A cysteine on a strand of the target is the busiest point of this site, and several residues of the starting binder press against it. The target is the ferredoxin subunit of a non-heme iron oxygenase from an Acidobacteriota bacterium. The binder is a small helical protein of 83 residues. Structures and outcomes alike are computed: they describe how good the interface is predicted to be, and no experiment stands behind them.

Target sequence: MPFVPALPLSALPEGERVGIRLGGHEIVLFRVDGRIHAFEDRCPHLGARLSEVGHVRAGTVICVLHCAKFDLETGRVLAIPAEEDLVRFATRVVGGTIEVELGD

Starting binder sequence: SGRSFDDVIEEMPEEHQRVFRSIREQIREFSPEELEELQEIAQRLINDPKNRKHAELLRFINSEFQKVLERRARRRRRRRRRS

Modelled complex:
């Protein structure tokens, strides 16, 4: 599947997150230590999104509302109450633009 | 006096009740450093108008962070007196 342009790199400061809609997916992007991490913008708790209540520390993504922990590199669940891994998307930066590889 | 954590949980849909009991258990697994950081983050999220729909629950979760931190501080003081 091709990489799709998502967002200018300058629009996502280091340490920040943003929720976007891209190709029918809702995606959260995190910029951490110069790298872009993309996941489906979904939280197990109804009505919450990682773009709203997600926090990154020490290589993990934490949903502050559920206290759920996931591995930043892989999206794998690290602790209850989460029971499913995050859906992860590959990313790259080309010409100052963040691109995301969608899986449809 | 006042509403307990268990009283609030019982008002939720059953699916959410199980989740919130698990949340309480996970909070006890966070390190003191994690809890302090999460308290700061939770407070910023509570104060953000974009999170108004989550604010009550975030305050509730944040109060649980504080309770765990206080219990740990009391235990450290007791151990110091014994040594």
């Amino acid at each position: 599947m091709p990489f799709v342009p998502a967002l200018p790199l300058s629009a996502l400061p280091e340490g920040e997150r943003v929720g976007i809609r891209l190709g029918g997916h809702e995606i959260v992007l995190f910029r951490v230590d110069g790298r872009i991490h993309a996941f489906e913008d979904r939280c197990p708790h109804l009505g919450a999104r990682l773009s709203e209540v997600g926090h990154v520390r020490a290589g993990t993504v934490i949903c502050v509302l559920h206290c759920a922990k996931f591995d930043l590199e892989t999206g794998r669940v690290l602790a209850i109450p989460a029971e499913e891994d995050l859906v992860r998307f590959a990313t790259r930066v080309v010409g100052g633009t963040i691109e995301v590889e969608l899986g449809d | 006096s006042g509403r307990s954590f268990d009283d609030v949980i019982e008002e939720m849909p059953e699916e959410h009740q199980r989740v919130f009991r698990s949340i309480r258990e996970q909070i006890r697994e966070f390190s003191p450093e994690e809890l302090e950081e999460l308290q700061e983050i939770a407070q910023r999220l509570i104060n953000d108008p974009k999170n108004r729909k989550h604010a009550e629950l975030l305050r509730f979760i944040n109060s649980e962070f504080q309770k765990v931190l206080e219990r740990r501080a009391r235990r450290r003081r007791r151990r110091r007196r014994r040594s």

That cysteine is target C67. Around it the target offers oily I62, V64 and L65, positively charged R57 and K69, and the histidines H55 and H66. In the starting design, binder E34 and E37 form salt bridges with R57, while binder L38, L45, L57 and L58 cover the oily residues. Each round alters the working design, meaning the best so far, and is compared with it.

Round 1: L58->I

Problem: Binder L58 sits on helix 4. Can isoleucine, equally oily but differently branched, replace it?

Solution: The change is predicted to bind worse, so the working design stays as it was. L58 rests against target V64 and L65, whereas I58 keeps only a faint contact with L65. Since both side chains are oily, shape is the likelier reason. A new contact between binder F20 and target H66 does not make up for it.

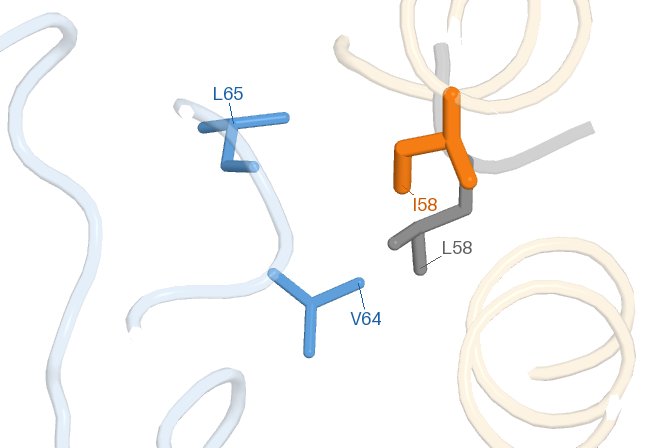
L58->I on the binder, with the old side chain in gray, the new one in orange and target V64 and L65 in blue. Each close-up shows one of several predicted models, with close polar atoms joined by dashes; a bond that most other predictions lack is treated as absent in the text.

Round 2: F65->V

Problem: Further along helix 4 is binder F65. What happens if this aromatic ring becomes a small valine?

Solution: A large predicted loss follows, and the working design is kept. F65 lies against target C67; with V65, the model no longer places the binder with any confidence. Valine is much smaller, so it probably leaves space that the ring had filled.

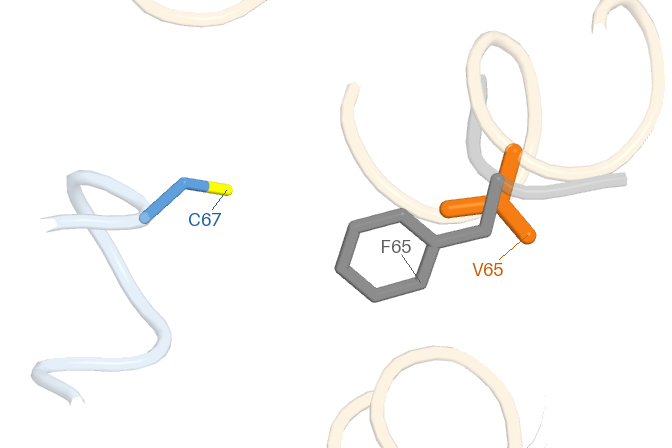
F65->V beside target C67.

Round 3: Q26->F and E37->Q

Problem: Binder Q26 on helix 2 becomes aromatic, while E37 on helix 3 loses its charge. Does the site accept both?

Solution: Predicted affinity falls sharply, and neither change is kept. Q26 touches target C67, and E37 holds R57 by a salt bridge and H55 by a hydrogen bond. The variant has no reliable predicted placement, so its new contacts cannot be read. Losing the charge opposite R57 is a plausible cause, but the two changes are not separated.

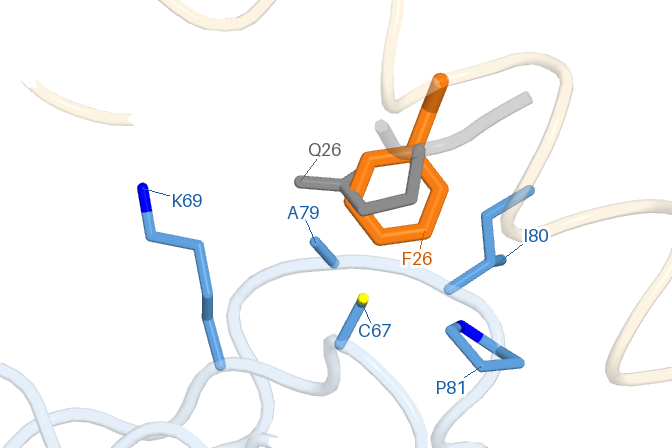
Q26->F laid onto the earlier design's pose, near target C67, K69, A79, I80 and P81.

Round 4: E25->D, Q26->Y and L45->Y

Problem: Two tyrosines and a shorter acid enter together, at E25 and Q26 on helix 2 and L45 on helix 3. Can new polar contacts pay for the swap?

Solution: The trio is predicted to bind far worse, and the working design stands. Y45 gains hydrogen bonds to target R17 and to the backbone of G54, but gives up V64, which L45 had covered along with V53. Y26 moves from C67 to P81, and D25 loses a faint contact with I80. The whole binder shifts, and E34 lets go of R57. That lost charge pairing may matter most, though no single change can be blamed.

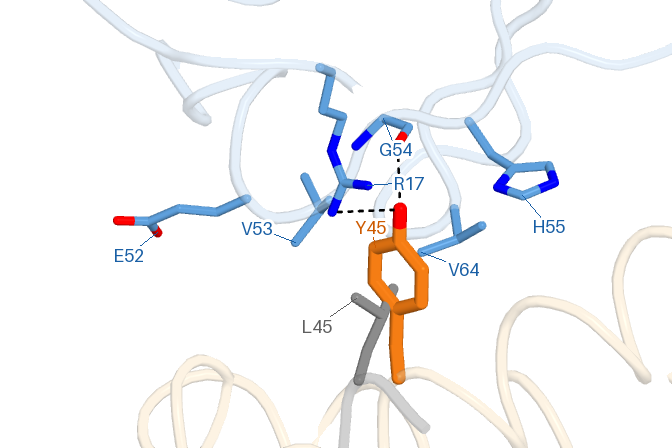
L45->Y near target R17, E52, V53, G54, H55 and V64.

Round 5: E29->R

Problem: Binder E29, on helix 2, has no steady contact with the target. Does reversing its charge matter?

Solution: Yes: a predicted gain, and R29 joins the working design. Neither E29 nor R29 steadily touches the target. The one new contact is binder E37 resting against target H55, which is too little to explain the result.

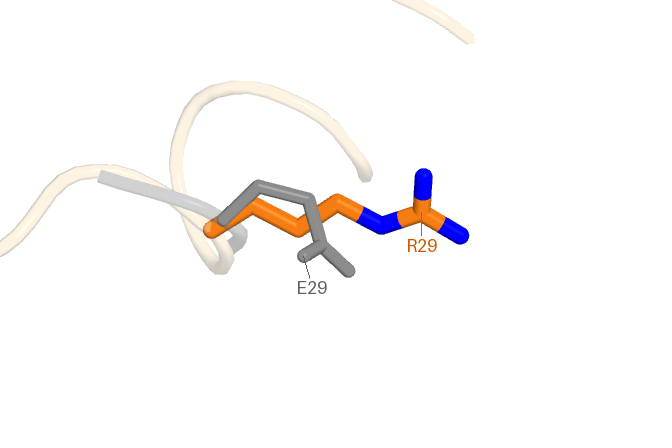
E29->R on the binder, with no target residue close enough to be drawn.

Round 6: F30->W and E34->K

Problem: Binder F30, in a loop, becomes a larger aromatic, and nearby E34 on helix 3 switches from negative to positive. Will the target tolerate this?

Solution: The predicted loss is large, so both changes are dropped. F30 covers target C67 and K69, while E34 forms salt bridges with R57 and K69. The variant's placement is too uncertain to show what replaces them. K34 would bring a positive charge towards two others, a likely source of repulsion, but the part played by W30 remains unknown.

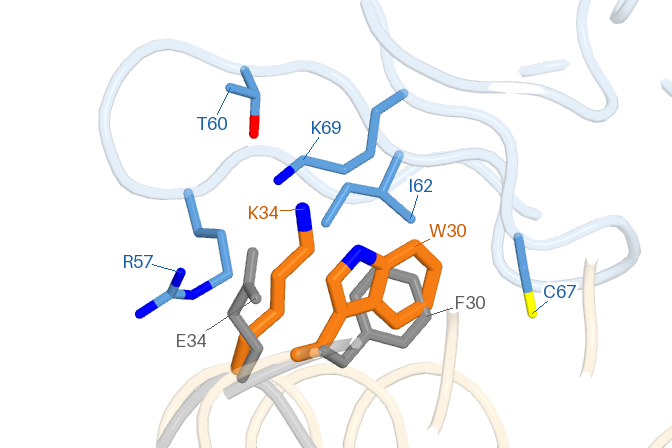
F30->W and E34->K laid onto the earlier design's pose, near target R57, T60, I62, C67 and K69.

Round 7: L38->V, L57->I and I61->E

Problem: Two oily residues are reshaped, L38 on helix 3 and L57 on helix 4, and a third, I61 on helix 4, becomes charged. Does the oily patch hold?

Solution: This set is predicted to bind worse, leaving the working design unchanged. V38 still covers target I62 and adds V64, and I57 keeps L65. E61 leans on C67, where I61 had only light contacts with V64, L65 and C67. Elsewhere, the E34 salt bridge with R57 and the H54 hydrogen bond to E52 disappear. A charge among oily neighbours is a reasonable suspect, not a proven one.

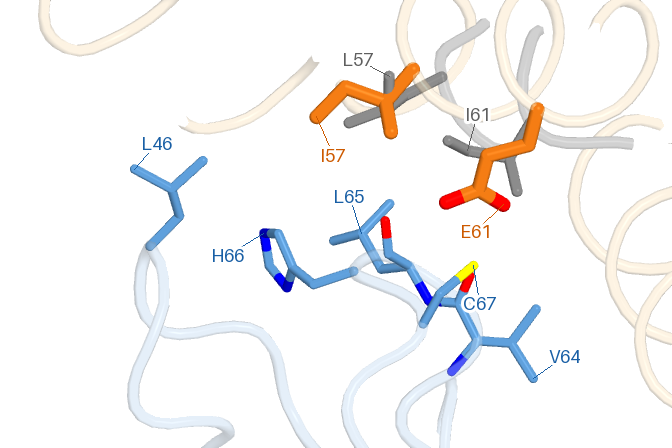
L57->I and I61->E near target L46, V64, L65, H66 and C67.

Round 8: F20->I, I27->V and A42->V

Problem: F20 and I27 on helix 2 shrink, while A42 on helix 3 grows. Can bulk be moved around like this?

Solution: Predicted affinity drops by a wide margin, and all three changes are left out. I20 loses the contact F20 made with target L46, and V27 only grazes C67, which I27 had covered. V42 gains a firmer hold on V64. K53 and H54 both lose their polar links to E52. The smaller side chains on helix 2 probably fill less space, but the changes arrive together.

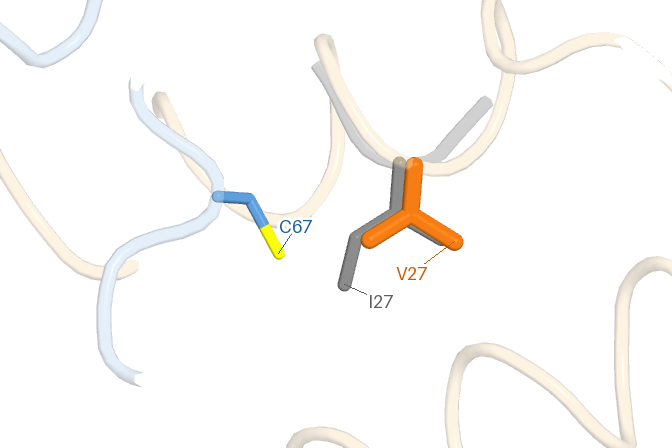
I27->V beside target C67.

Round 9: Q26->N

Problem: Here Q26 changes alone, to the same kind of side chain made one carbon shorter. Is asparagine close enough?

Solution: Not according to the model, which gives a predicted loss; Q26 remains. N26 still touches target C67, adds I80, and forms a hydrogen bond to the backbone of C67. On paper these contacts look richer, so they do not explain the result.

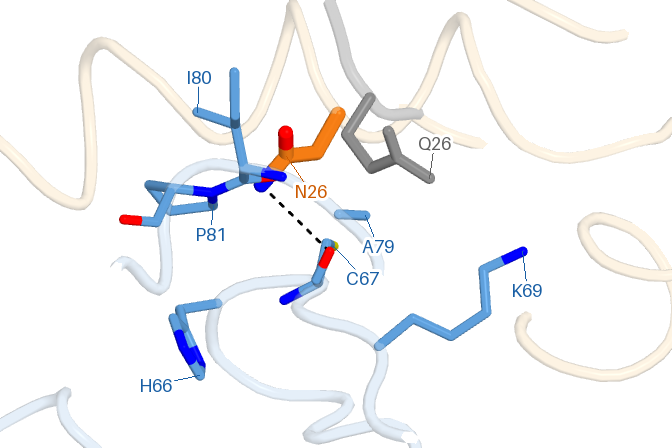
Q26->N near target H66, C67, K69, A79, I80 and P81.

Round 10: H16->Q, S22->G and I41->V

Problem: H16 and S22 on helix 2 and I41 on helix 3 all change. What do these modest swaps do?

Solution: Together they are predicted to bind better, and all three enter the working design. V41 still rests against target H55, as I41 did. Q16 loses a faint contact with L46, and G22 touches P81 more lightly than S22. The contacts thin out rather than grow, so they leave the gain unexplained.

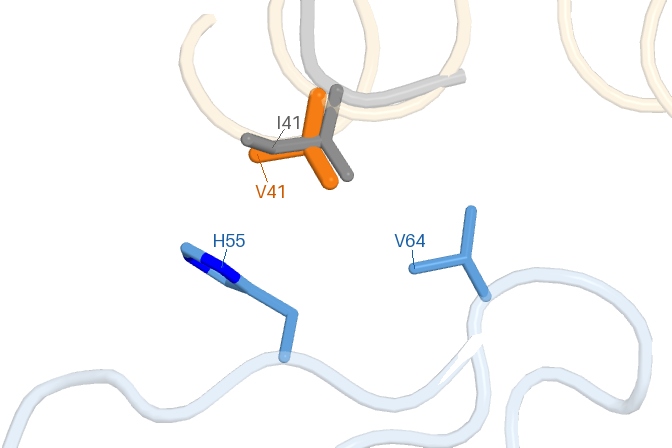
I41->V near target H55 and V64.

Round 11: E37->G and L57->F

Problem: E37 loses its whole side chain, and L57 becomes aromatic. Can the interface manage?

Solution: A steep predicted loss rules the pair out. G37 touches nothing steadily, so the hydrogen bond to target H55 and the salt bridge with R57 vanish; E34 loses its own salt bridge with R57 too. F57 still covers L65. With R57 left unpaired, missing charge is the likeliest reason, though F57 may contribute.

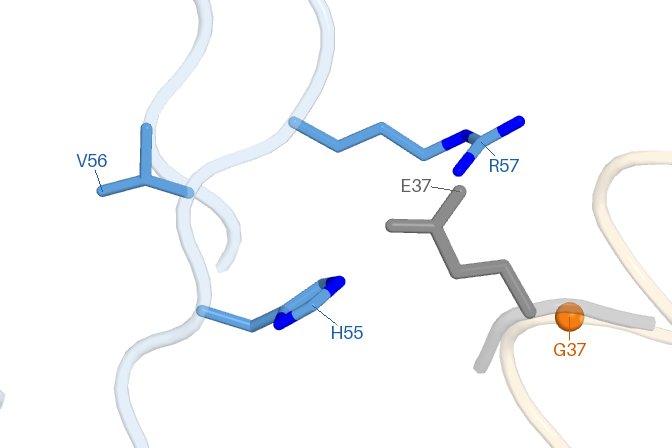
E37->G near target H55, V56 and R57.

Round 12: E37->R, H54->F and L57->E

Problem: E37 turns positive, H54 on helix 4 turns oily, and L57 turns negative. What if character is reversed at three contact points?

Solution: The result is predicted to bind far worse, and the working design is untouched. Before the changes, E37 pairs with target R57, H54 touches A48 and hydrogen-bonds to E52, and L57 covers L65. Afterwards the binder has no trustworthy placement. R37 facing R57 and E57 facing an oily leucine are both poor matches in principle, but their shares cannot be separated.

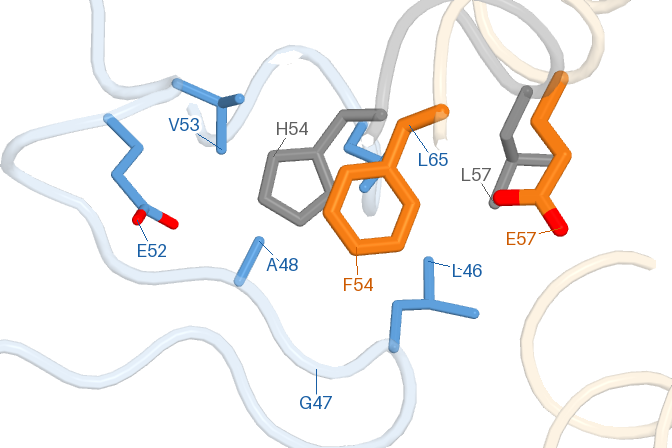
H54->F and L57->E laid onto the earlier design's pose, near target L46, G47, A48, E52, V53 and L65.

Round 13: A42->V and F65->Y

Problem: Tyrosine keeps the ring of F65 but adds a polar group, while A42 grows to valine. Is the ring alone enough?

Solution: Predicted affinity falls, and neither change is adopted. Y65 only skims target V64 and C67, whereas F65 sits firmly on C67. V42 gains V64, but H54 and N51 lose their hydrogen bonds to E52. The added polarity may suit this spot poorly, although V42 could share the blame.

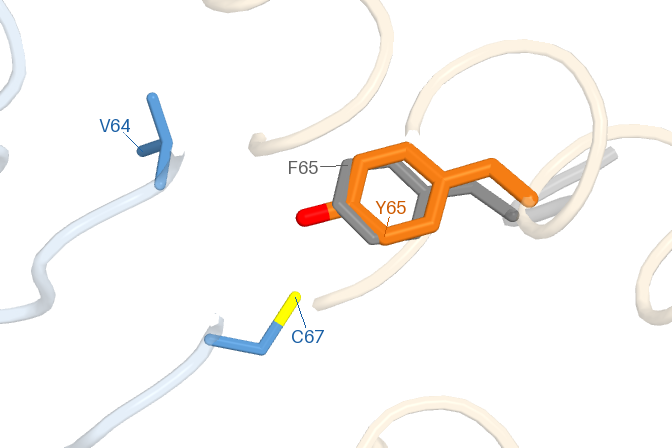
F65->Y near target V64 and C67.

Round 14: V19->N and L57->I

Problem: V19 on helix 2 becomes polar, and L57 takes a new oily shape. Does either matter here?

Solution: Prediction finds no real difference, so the working design stays put. N19 moves from target H45 to L46, and I57 still covers L65. Binder Q26 gains P81 and L58 gains V64, while F20 loses L46 and F30 loses K69. These exchanges may roughly cancel.

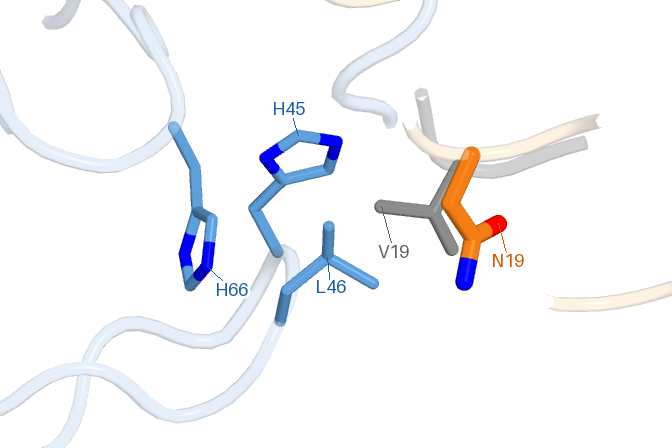
V19->N near target H45, L46 and H66.

Round 15: E33->D

Problem: E33, on helix 3, has no steady target contact. Does a shorter acid change anything?

Solution: The prediction is level, and E33 stays. D33 brushes target R57, which E34 and E37 already engage. The charge is unchanged, so a neutral result is unsurprising.

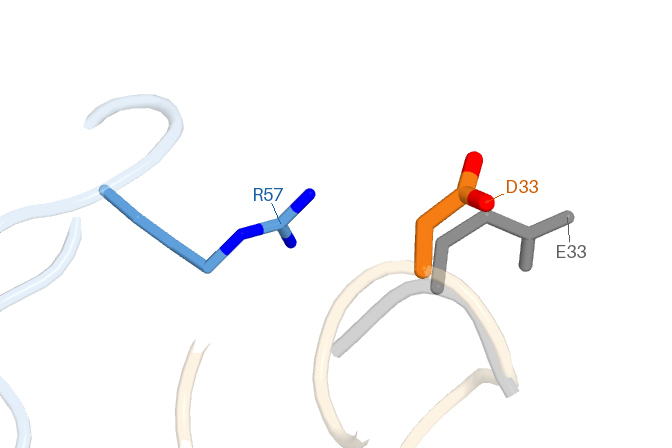
E33->D near target R57.

Round 16: Q39->I, A42->S and I61->V

Problem: Three small adjustments fall on helices 3 and 4. Do they add up?

Solution: Predicted binding is about the same, and none is taken up. I39 touches nothing steadily, as before. S42 keeps a light contact with target V64, and V61 keeps those with V64, L65 and C67. Similar size at 42 and similar oiliness at 61 fit the flat result.

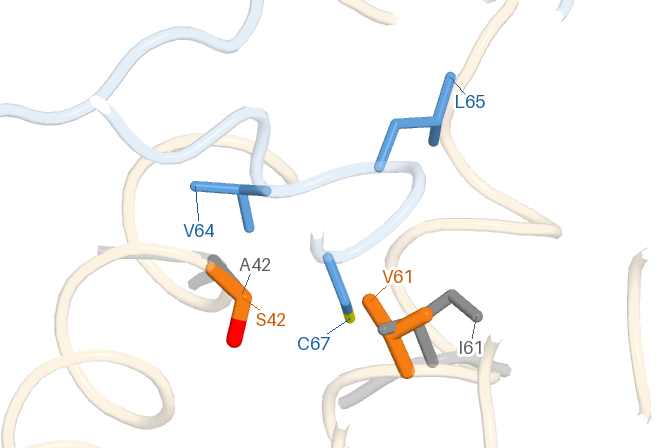
A42->S and I61->V near target V64, L65 and C67.

Round 17: I23->S and S63->M

Problem: I23 on helix 2 swaps oil for a small polar group, and S63 on helix 4 does roughly the reverse. What happens?

Solution: The pair brings a predicted gain and joins the working design. I23 rests on target H66 and C67; S23 gives up C67 but forms a hydrogen bond to the backbone of H66. M63 has no steady contact. Around them, Q16 reaches L46, F20 reaches H66 and L58 reaches V64. The new hydrogen bond may help, but M63 is not ruled out.

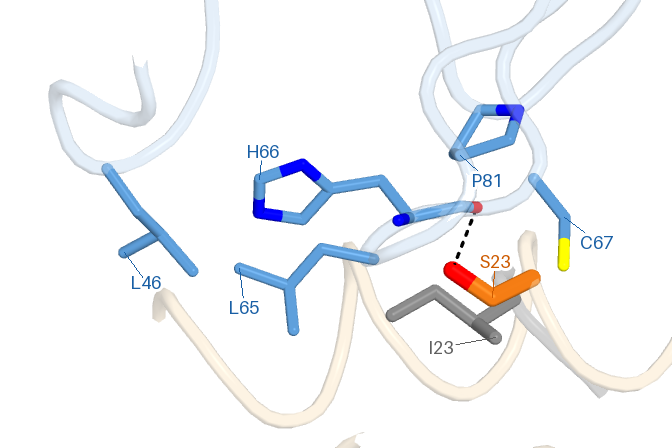
I23->S near target L46, L65, H66, C67 and P81.

The best design is the one that leaves round 17. It carries E29->R, H16->Q, S22->G, I41->V, I23->S and S63->M, and is predicted to bind far better than the start.

Final binder sequence: SGRSFDDVIEEMPEEQQRVFRGSREQIRRFSPEELEELQEVAQRLINDPKNRKHAELLRFINMEFQKVLERRARRRRRRRRRS

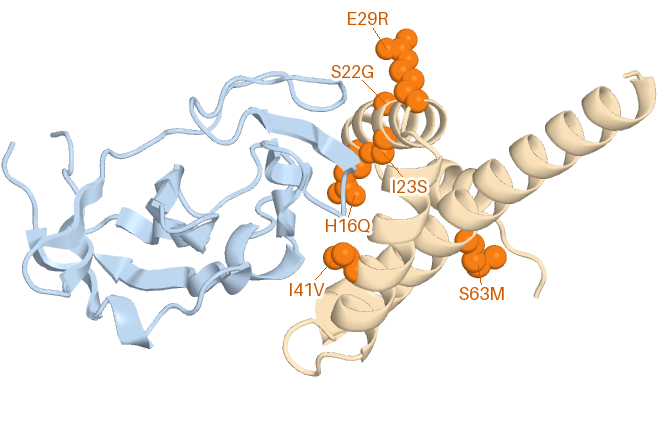
The whole final complex, with the target in pale blue, the binder in pale orange and the changed side chains as orange spheres.

What this target wants from a binder

The predictions favor negative charge opposite target R57 and K69. Binder E34 and E37 supply it, and every set that removes either acid fares far worse, though always alongside other changes.

Next comes a snug oily surface. F65 against C67 has the clearest support: valine alone is very costly, and tyrosine, tested with A42->V, also loses. L58 against V64 and L65 favors leucine over isoleucine. L57 seems more forgiving of isoleucine, while phenylalanine and glutamate appear only in sets that do badly.

At Q26, keep glutamine: asparagine alone loses, and both aromatic replacements sit in far worse sets. Near H66, a small polar residue such as S23 looks promising, though it was tested only with M63.

Avoid positive charge facing R57, and be wary of charge within the oily patch. Finally, a new contact is no guarantee: N26 gains a hydrogen bond and is still predicted to bind worse, while R29 helps without steadily touching the target.